# Minibinder variants against an MmcQ/YjbR family protein

The target was an MmcQ/YjbR family DNA-binding protein from Actinomycetota.

Target sequence: MPAASGAPVEVPTDVLQRISALCLALPEVTVRVDEARIDGRSTAHSFDVRKRSFCLLVAVRKVSGEPSPLVVVRADLAERAALLEVGHPYFAPRAGRDRIGVRLTGDTDWEEIRDLLTDSYWRVAPKKLAARLVQPPDTHQGHDTSPPA

Starting binder sequence: MERRYTFGEVVRGLLRQQRQAARRAWFEGGFSREDIALFRELSGEELARILAEHREVVAERGGLSEEEAARFLRLFAEEAERAAAVVERLRRR

The two are predicted to dock like this:
Amino acid sequence: MPAASGAPVEVPTDVLQRISALCLALPEVTVRVDEARIDGRSTAHSFDVRKRSFCLLVAVRKVSGEPSPLVVVRADLAERAALLEVGHPYFAPRAGRDRIGVRLTGDTDWEEIRDLLTDSYWRVAPKKLAARLVQPPDTHQGHDTSPPA
Amino acid sequence: MERRYTFGEVVRGLLRQQRQAARRAWFEGGFSREDIALFRELSGEELARILAEHREVVAERGGLSEEEAARFLRLFAEEAERAAAVVERLRRR
């Protein structure tokens, strides 16, 4: 292969914006941007709370050459097993058995992604920060258009 | 026109229920995070058992009817209630 080792594969902008908005809505989340080696070079965004990662966002290159974004989040063994039995979009990440990978595509259920990210955060956040997750984000209001009167 | 639910749609619905139940137990019920971890482990074992028993039906029919999906949701809700009761009993000792 000629010098095809140029810039790392980037997460598509719209996906990056969506995942960032969901993660940064949670208390005290910070972002680390690094290079990851996943079938080549990729730009990885790690979302942390108090130095503990709860979401890894990265894109890998498909055979077609297009970037294929994915997230890796925390999950217990039973949840992981159930999701892996579903197949697409879930996969077993190399990072361990307490995580689940999700490929992000045009058919992604973003309500589910929000739930997965929130739950992953909840698993690693200090108790005091996790306690601040006392009600759903504004997405609940978007589903219910009947204001209280 | 009758909608069919894929196995994946059912699994995701059940897990969403579990996550919502866990957040309510923490928010409204005063469960600690450790209690909720035990709840998830217990209800997750039952979830796995339920799904394994019904996977063949889903594969054979190409999906579940709305009534069949609702029945899975009710079955898991009962098991989740049992798990919560076990956790509640243990933490009161």
């Amino acid at each position: 292969m000629p010098a095809a080792s140029g810039a790392p594969v980037e997460v598509p902008t719209d996906v990056l914006q969506r995942i960032s908005a969901l993660c940064l809505a949670l208390p005290e989340v910070t972002v680390r941007v690094d290079e990851a080696r996943i079938d080549g070079r990729s730009t990885a965004h790690s979302f942390d709370v108090r130095k503990r990662s709860f979401c890894l966002l990265v894109a890998v290159r498909k055979v077609s050459g297009e970037p294929s974004p994915l997230v890796v989040v925390r999950a217990d063994l039973a949840e992981r097993a159930a999701l892996l039995e579903v197949g697409h979009p879930y996969f077993a990440p190399r990072a361990g058995r307490d995580r689940i990978g999700v490929r992000l595509t045009g058919d992604t259920d973003w309500e589910e992604i929000r739930d997965l990210l929130t739950d992953s955060y909840w698993r690693v956040a200090p108790k005091k920060l996790a306690a601040r997750l006392v009600q759903p984000p504004d997405t609940h209001q978007g589903h219910d258009t009947s204001p209280p009167a | 026109m009758e909608r069919r639910y894929t196995f994946g749609e059912v699994v995701r619905g059940l897990l969403r229920q579990q996550r919502q139940a866990a957040r309510r137990a923490w928010f409204e019920g005063g469960f600690s995070r450790e209690d909720i971890a035990l709840f998830r482990e217990l209800s997750g074992e039952e979830l796995a058992r339920i799904l394994a028993e019904h996977r063949e039906v889903v594969a054979e029919r190409g999906g579940l009817s709305e009534e069949e999906a609702a029945r899975f949701l009710r079955l898991f809700a009962e098991e989740a209630e049992r798990a919560a009761a076990v956790v509640e009993r243990l933490r009161r000792r």

All structures and binding effects were computed, not measured.

## Helix 2 and nearby helix 1 positions

In silico, R12Q+R33M left affinity about unchanged. Binder R12, in helix 1, traded its salt bridge with target E112 for a glutamine hydrogen bond to target Y90. In helix 2, M33 lost the arginine's hydrogen bonds to the backbone of target W122 and A125. The binder shifted, and its R16 and R19 paired with E112, possibly compensating. The starting design remained the parent sequence.

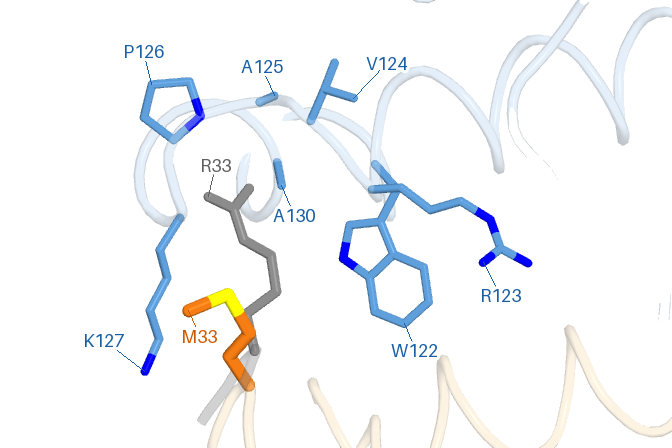
R33M near target W122 and A125, with the old side chain gray, the new one orange and target residues blue. Only one of the repeated predictions is pictured each time, with dashes for its possible hydrogen bonds; only those that persist from model to model count as bonds in the text.

For I36F+L47V, predicted binding deteriorated sharply. Binder F36 still lay against target W122, while V47 lost the leucine's faint touch on target A82. The binder moved, and its R33 let go of W122, perhaps displaced by the bulkier ring nearby.

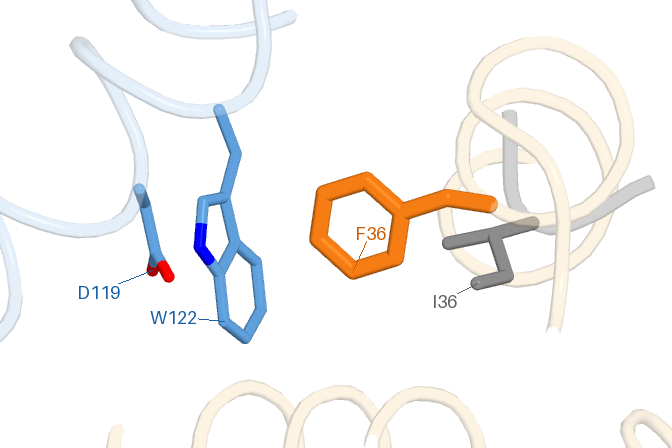
I36F beside target D119 and W122.

The binder bearing R23Y+R40L was predicted to hold the target less well than the parent sequence. Binder R23 had grazed target T118 and Q135, whereas tyrosine found no lasting partner. L40 gave up a salt bridge with target D119, and in the shifted complex binder W26 left target A130 and A131.

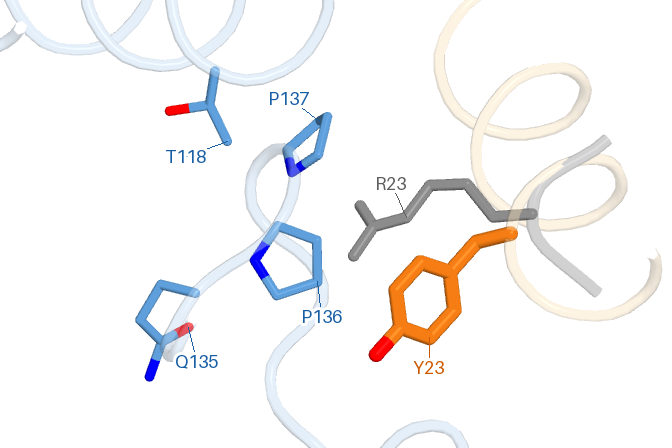
R23Y near target T118 and Q135.

## The arginines of both helices

R23V+R55K seemed to hurt modelled binding badly. Binder R55, in helix 2, had formed a salt bridge and a backbone hydrogen bond with target E85. Lysine keeps the charge but offers fewer hydrogen-bonding groups. The variant could not be placed reliably, so the cause remained uncertain.

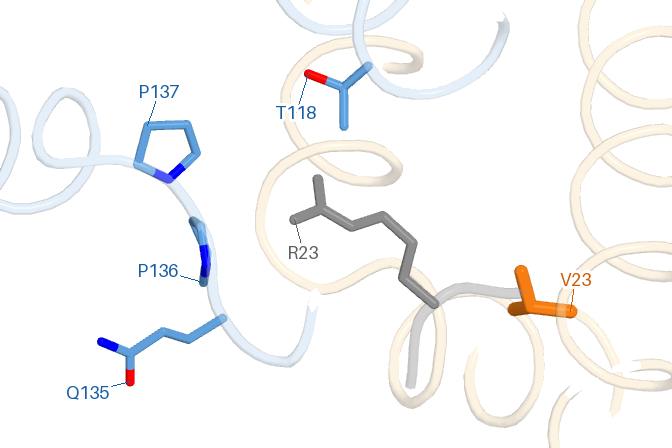
R23V near target T118 and Q135, overlaid on the parent complex.

In silico, R16Y+R19L lowered affinity greatly, with no dependable binding arrangement. Binder R16 had paired with target D109 and D115, and binder R19 with target E79. Removing both positive charges probably left helix 1 poorly matched to this acidic surface.

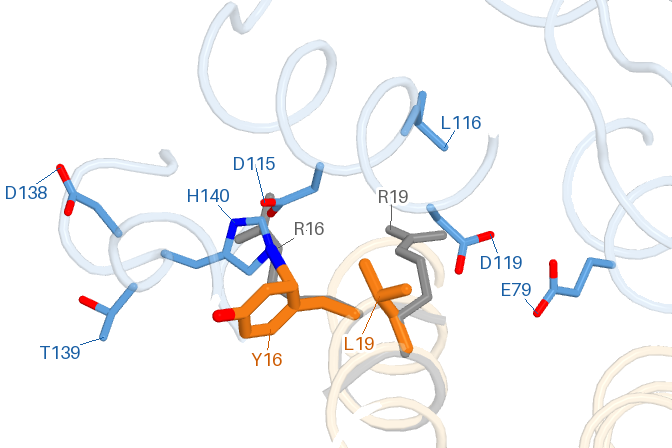
R16Y+R19L near target E79, D115 and D119.

With R19G+R23E, computed binding fell steeply, and the binder's position was again unresolved. Glycine removed the side chain that reached target E79 and D119, and it tends to destabilize helices. Glutamate added negative charge near an already acidic patch.

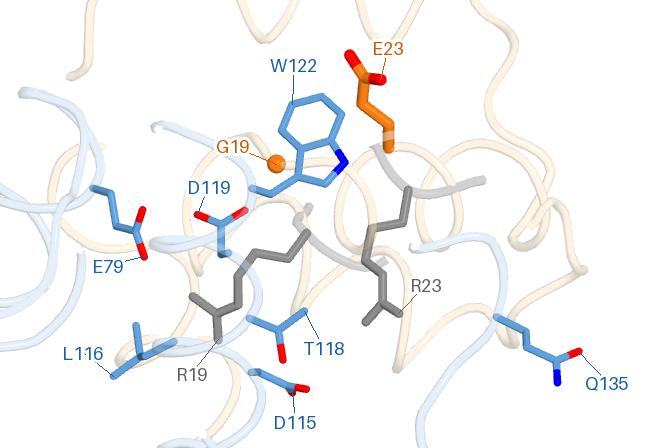
R19G+R23E near target E79, D115 and D119, overlaid on the parent complex.

The binder bearing F7G+R40Q was expected to bind more weakly than the parent sequence. Glycine removed the ring resting on target E85 and V86, and Q40 lost the salt bridge to target D119. New bridges from binder R19 to target E112 and binder R23 to target D115 apparently did not make up for this.

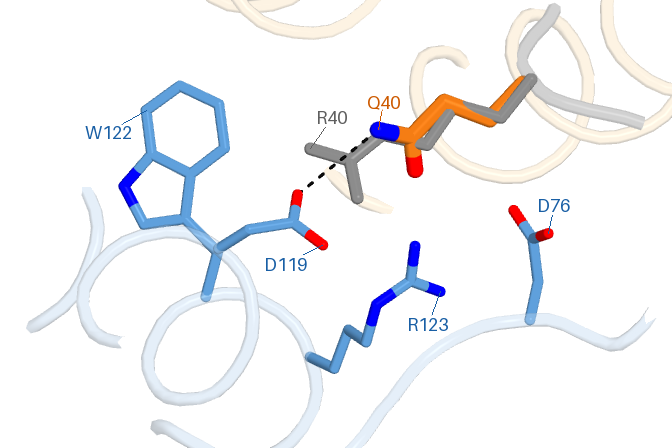
R40Q near target D76, D119 and R123.

## Around target W122 and R123

F27N+R40L appeared to help predicted binding, and this variant became the parent sequence. N27 only brushed target V134, where phenylalanine had packed. L40 lost the D119 bridge but removed a positive charge near target R123. The binder resettled with its A22 and R23 against target W122 and its W26 against target K127. Since R40L had also appeared in a weaker variant, relief of repulsion alone could not explain the gain.

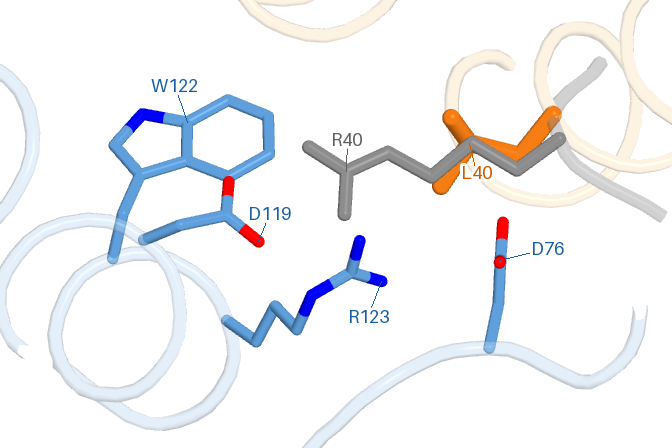
R40L near target D76, D119 and R123.

In silico, R33H+I36Y cut affinity drastically and gave no trustworthy complex. Histidine was probably too short to reach the backbone of target W122 and A125, although R33M had lost those bonds in a tolerated pair. As with I36F, an aromatic ring at binder position 36 may have crowded W122.

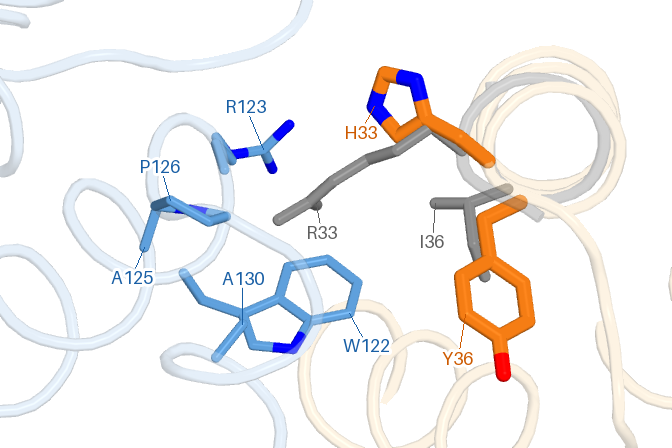
R33H+I36Y near target W122 and A125, overlaid on the parent complex.

## Along helix 1 and its flanking loops

For Y5W+R12L, predicted binding dropped far below that of the parent sequence. Binder Y5, in the opening loop, had rested on target P147, a contact tryptophan did not keep. Position 12 switched from target E112 to V86, and binder F7 lost V86 as the complex shifted. Leucine may have competed for that nonpolar site.

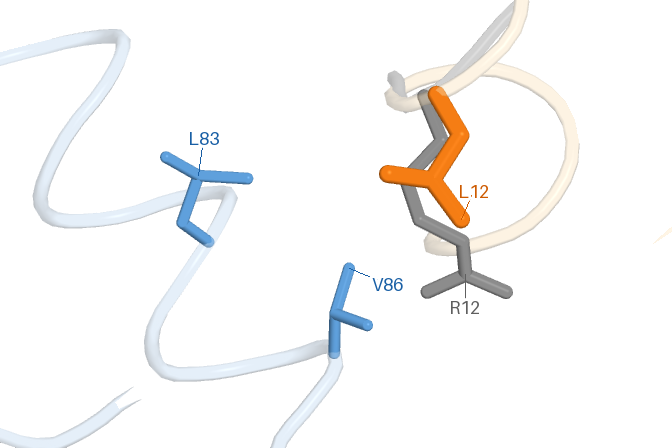
R12L near target L83 and V86, with the parent binder overlaid on the new complex.

The binder bearing A22V+E28D was modelled as binding far less tightly. V22 still touched target W122, but binder R23 no longer did, and position 28 had no stable contact before or after. Valine may have fitted poorly there, and both new residues favor helices less than those they replaced.

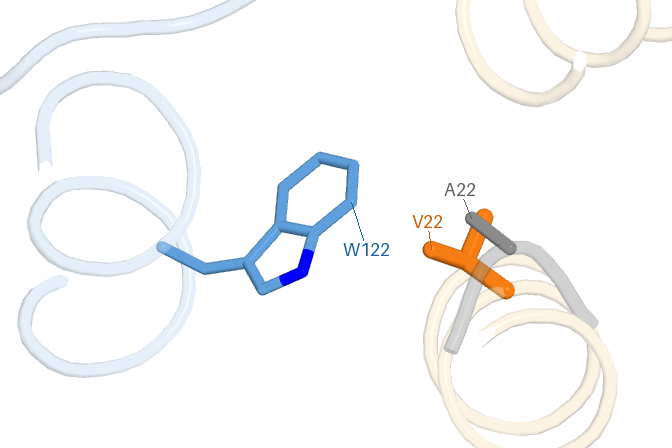
A22V beside target W122.

R19E+F31L looked very harmful to computed binding, leaving no credible placement. The binder's loop residue F31 had only skimmed target K127. Reversing the charge at position 19, which faced target E79 and D119, was the likelier cause.

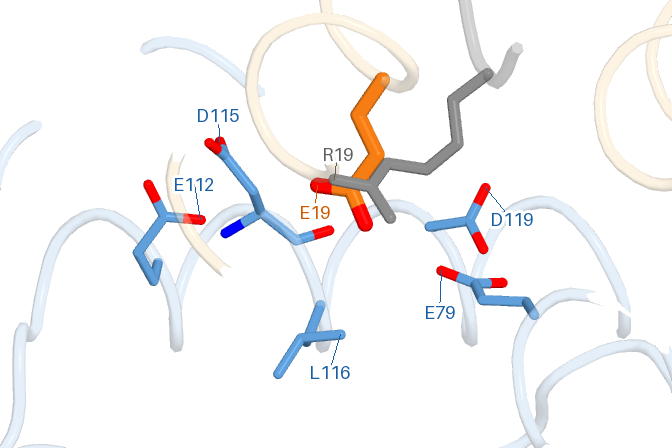
R19E among target E79, E112, D115 and D119.

In silico, E9F+Q20K weakened affinity substantially. Both binder positions had lightly touched the target's C-terminal tail. F9 now lay on target T145 and K20 grazed target D138, but the binder shifted and its R23 and R33 lost their contacts with target W122. The tail contact seemed a poor exchange.

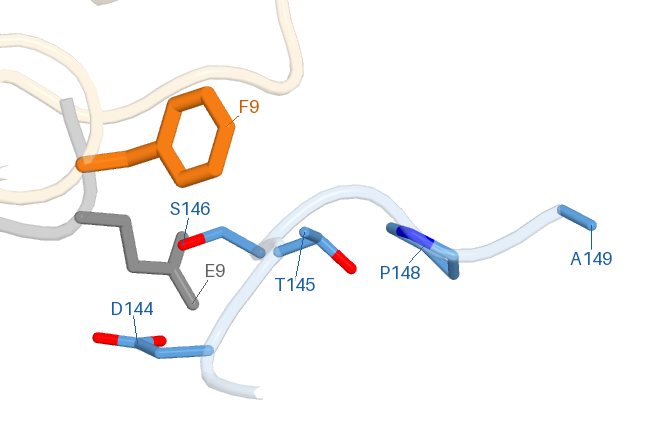
E9F near target T145 and P148.

## Helix 1 from target D76 to V134

With Q18R+G29V, predicted binding improved greatly, and this variant became the parent sequence. Binder Q18 had hardly reached target D76, whereas the longer, positive arginine formed a salt bridge with it, despite sitting near target R123. That bridge plausibly drove the gain. However, the binder also shifted, and V29, though without a lasting target contact, may have stiffened the helix by replacing glycine.

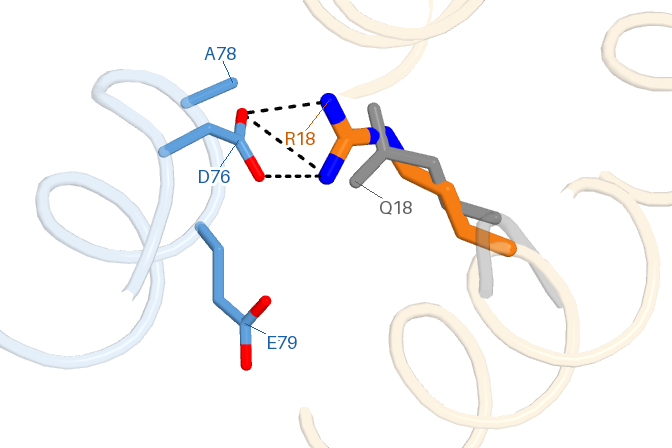
Q18R near target D76, A78 and E79.

The binder bearing L15Y+R23M was predicted to bind much worse than the parent sequence. M23 stayed on target W122. Y15 gained a backbone hydrogen bond to target A78 but lost the leucine's contact with target L83. Binder F7 left target E85 and binder L51 left target A82, suggesting that the ring disturbed neighboring packing.

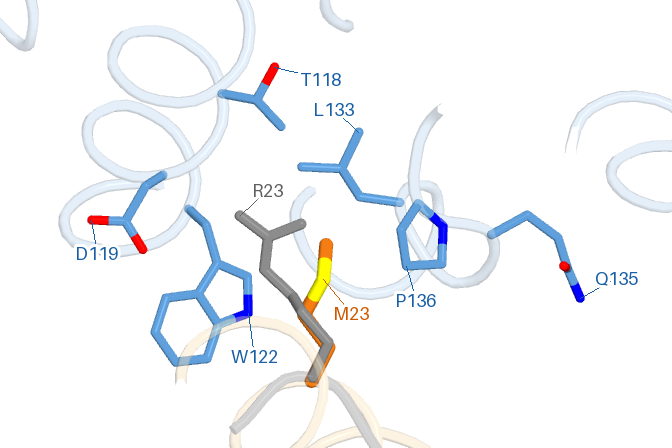
R23M near target T118, D119 and W122.

L15Y+N27Y seemed to damage modelled binding severely. Y27 reached target V134, but Y15 again missed target L83 and binder L51 again lost target A82. Binder A22 also came off target W122. The repeated losses pointed to tyrosine being too large at position 15, although it was never tried alone.

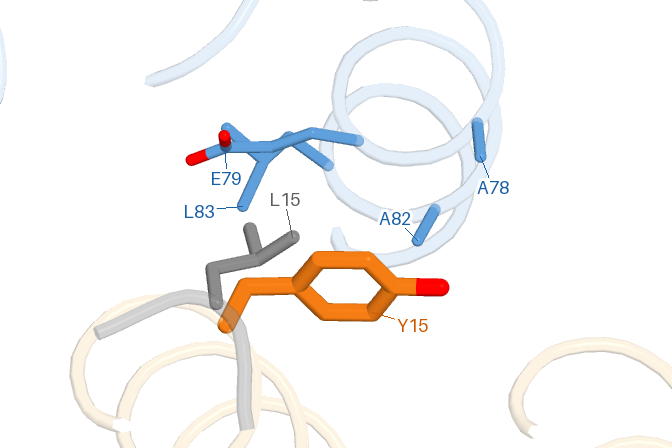
L15Y among target A78, E79, A82 and L83.

In silico, R18E+N27F reduced affinity sharply, with no convincing bound arrangement. F27 restored the starting residue where asparagine had grazed target A131. E18 put a negative charge where arginine had paired with target D76, so repulsion was the more plausible explanation.

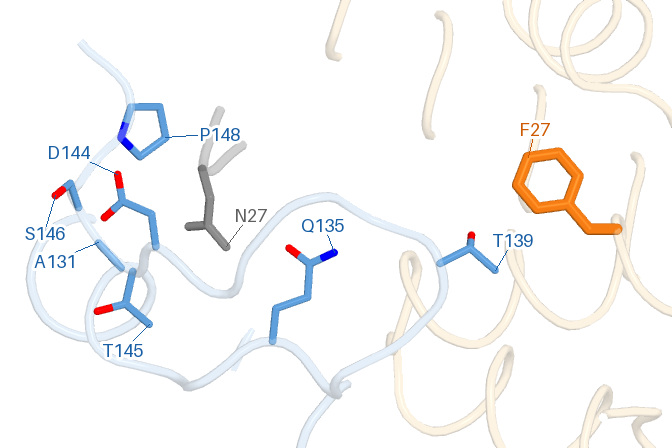
N27F near target A131 and Q135, overlaid on the parent complex.

## The interface as a whole

The best design carried Q18R+F27N+G29V+R40L. It was predicted to bind far better than the starting design, with a confidently modelled interface.

Final binder sequence: MERRYTFGEVVRGLLRQRRQAARRAWNEVGFSREDIALFLELSGEELARILAEHREVVAERGGLSEEEAARFLRLFAEEAERAAAVVERLRRR

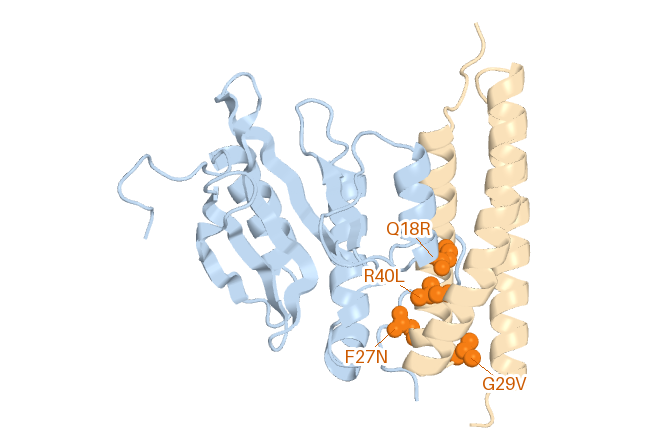
The final complex, with the target pale blue, the binder pale orange and side chains that differ from the start as orange spheres.

The predictions favored a binder that met the target's acidic residues with arginines: R16 against E112 and D115, R18 against D76, R19 against E79 and E112, and R55 against E85. Every variant that replaced binder R19 fared much worse. Binder R12 and R33 appeared more negotiable, and leucine was accepted at position 40, near target R123, when paired with N27.

The models also favored close packing at two patches. Binder F7, V11, L15 and L51 covered target A82, L83 and V86, while binder A22, R23, W26 and I36 surrounded target W122. Because replacements came in pairs, individual preferences remain inferences. The predictions argued against glutamate at binder positions 18 and 19, extra bulk at 15, 22 and 36, glycine at 7, and contacts with the target's tail gained at the expense of W122.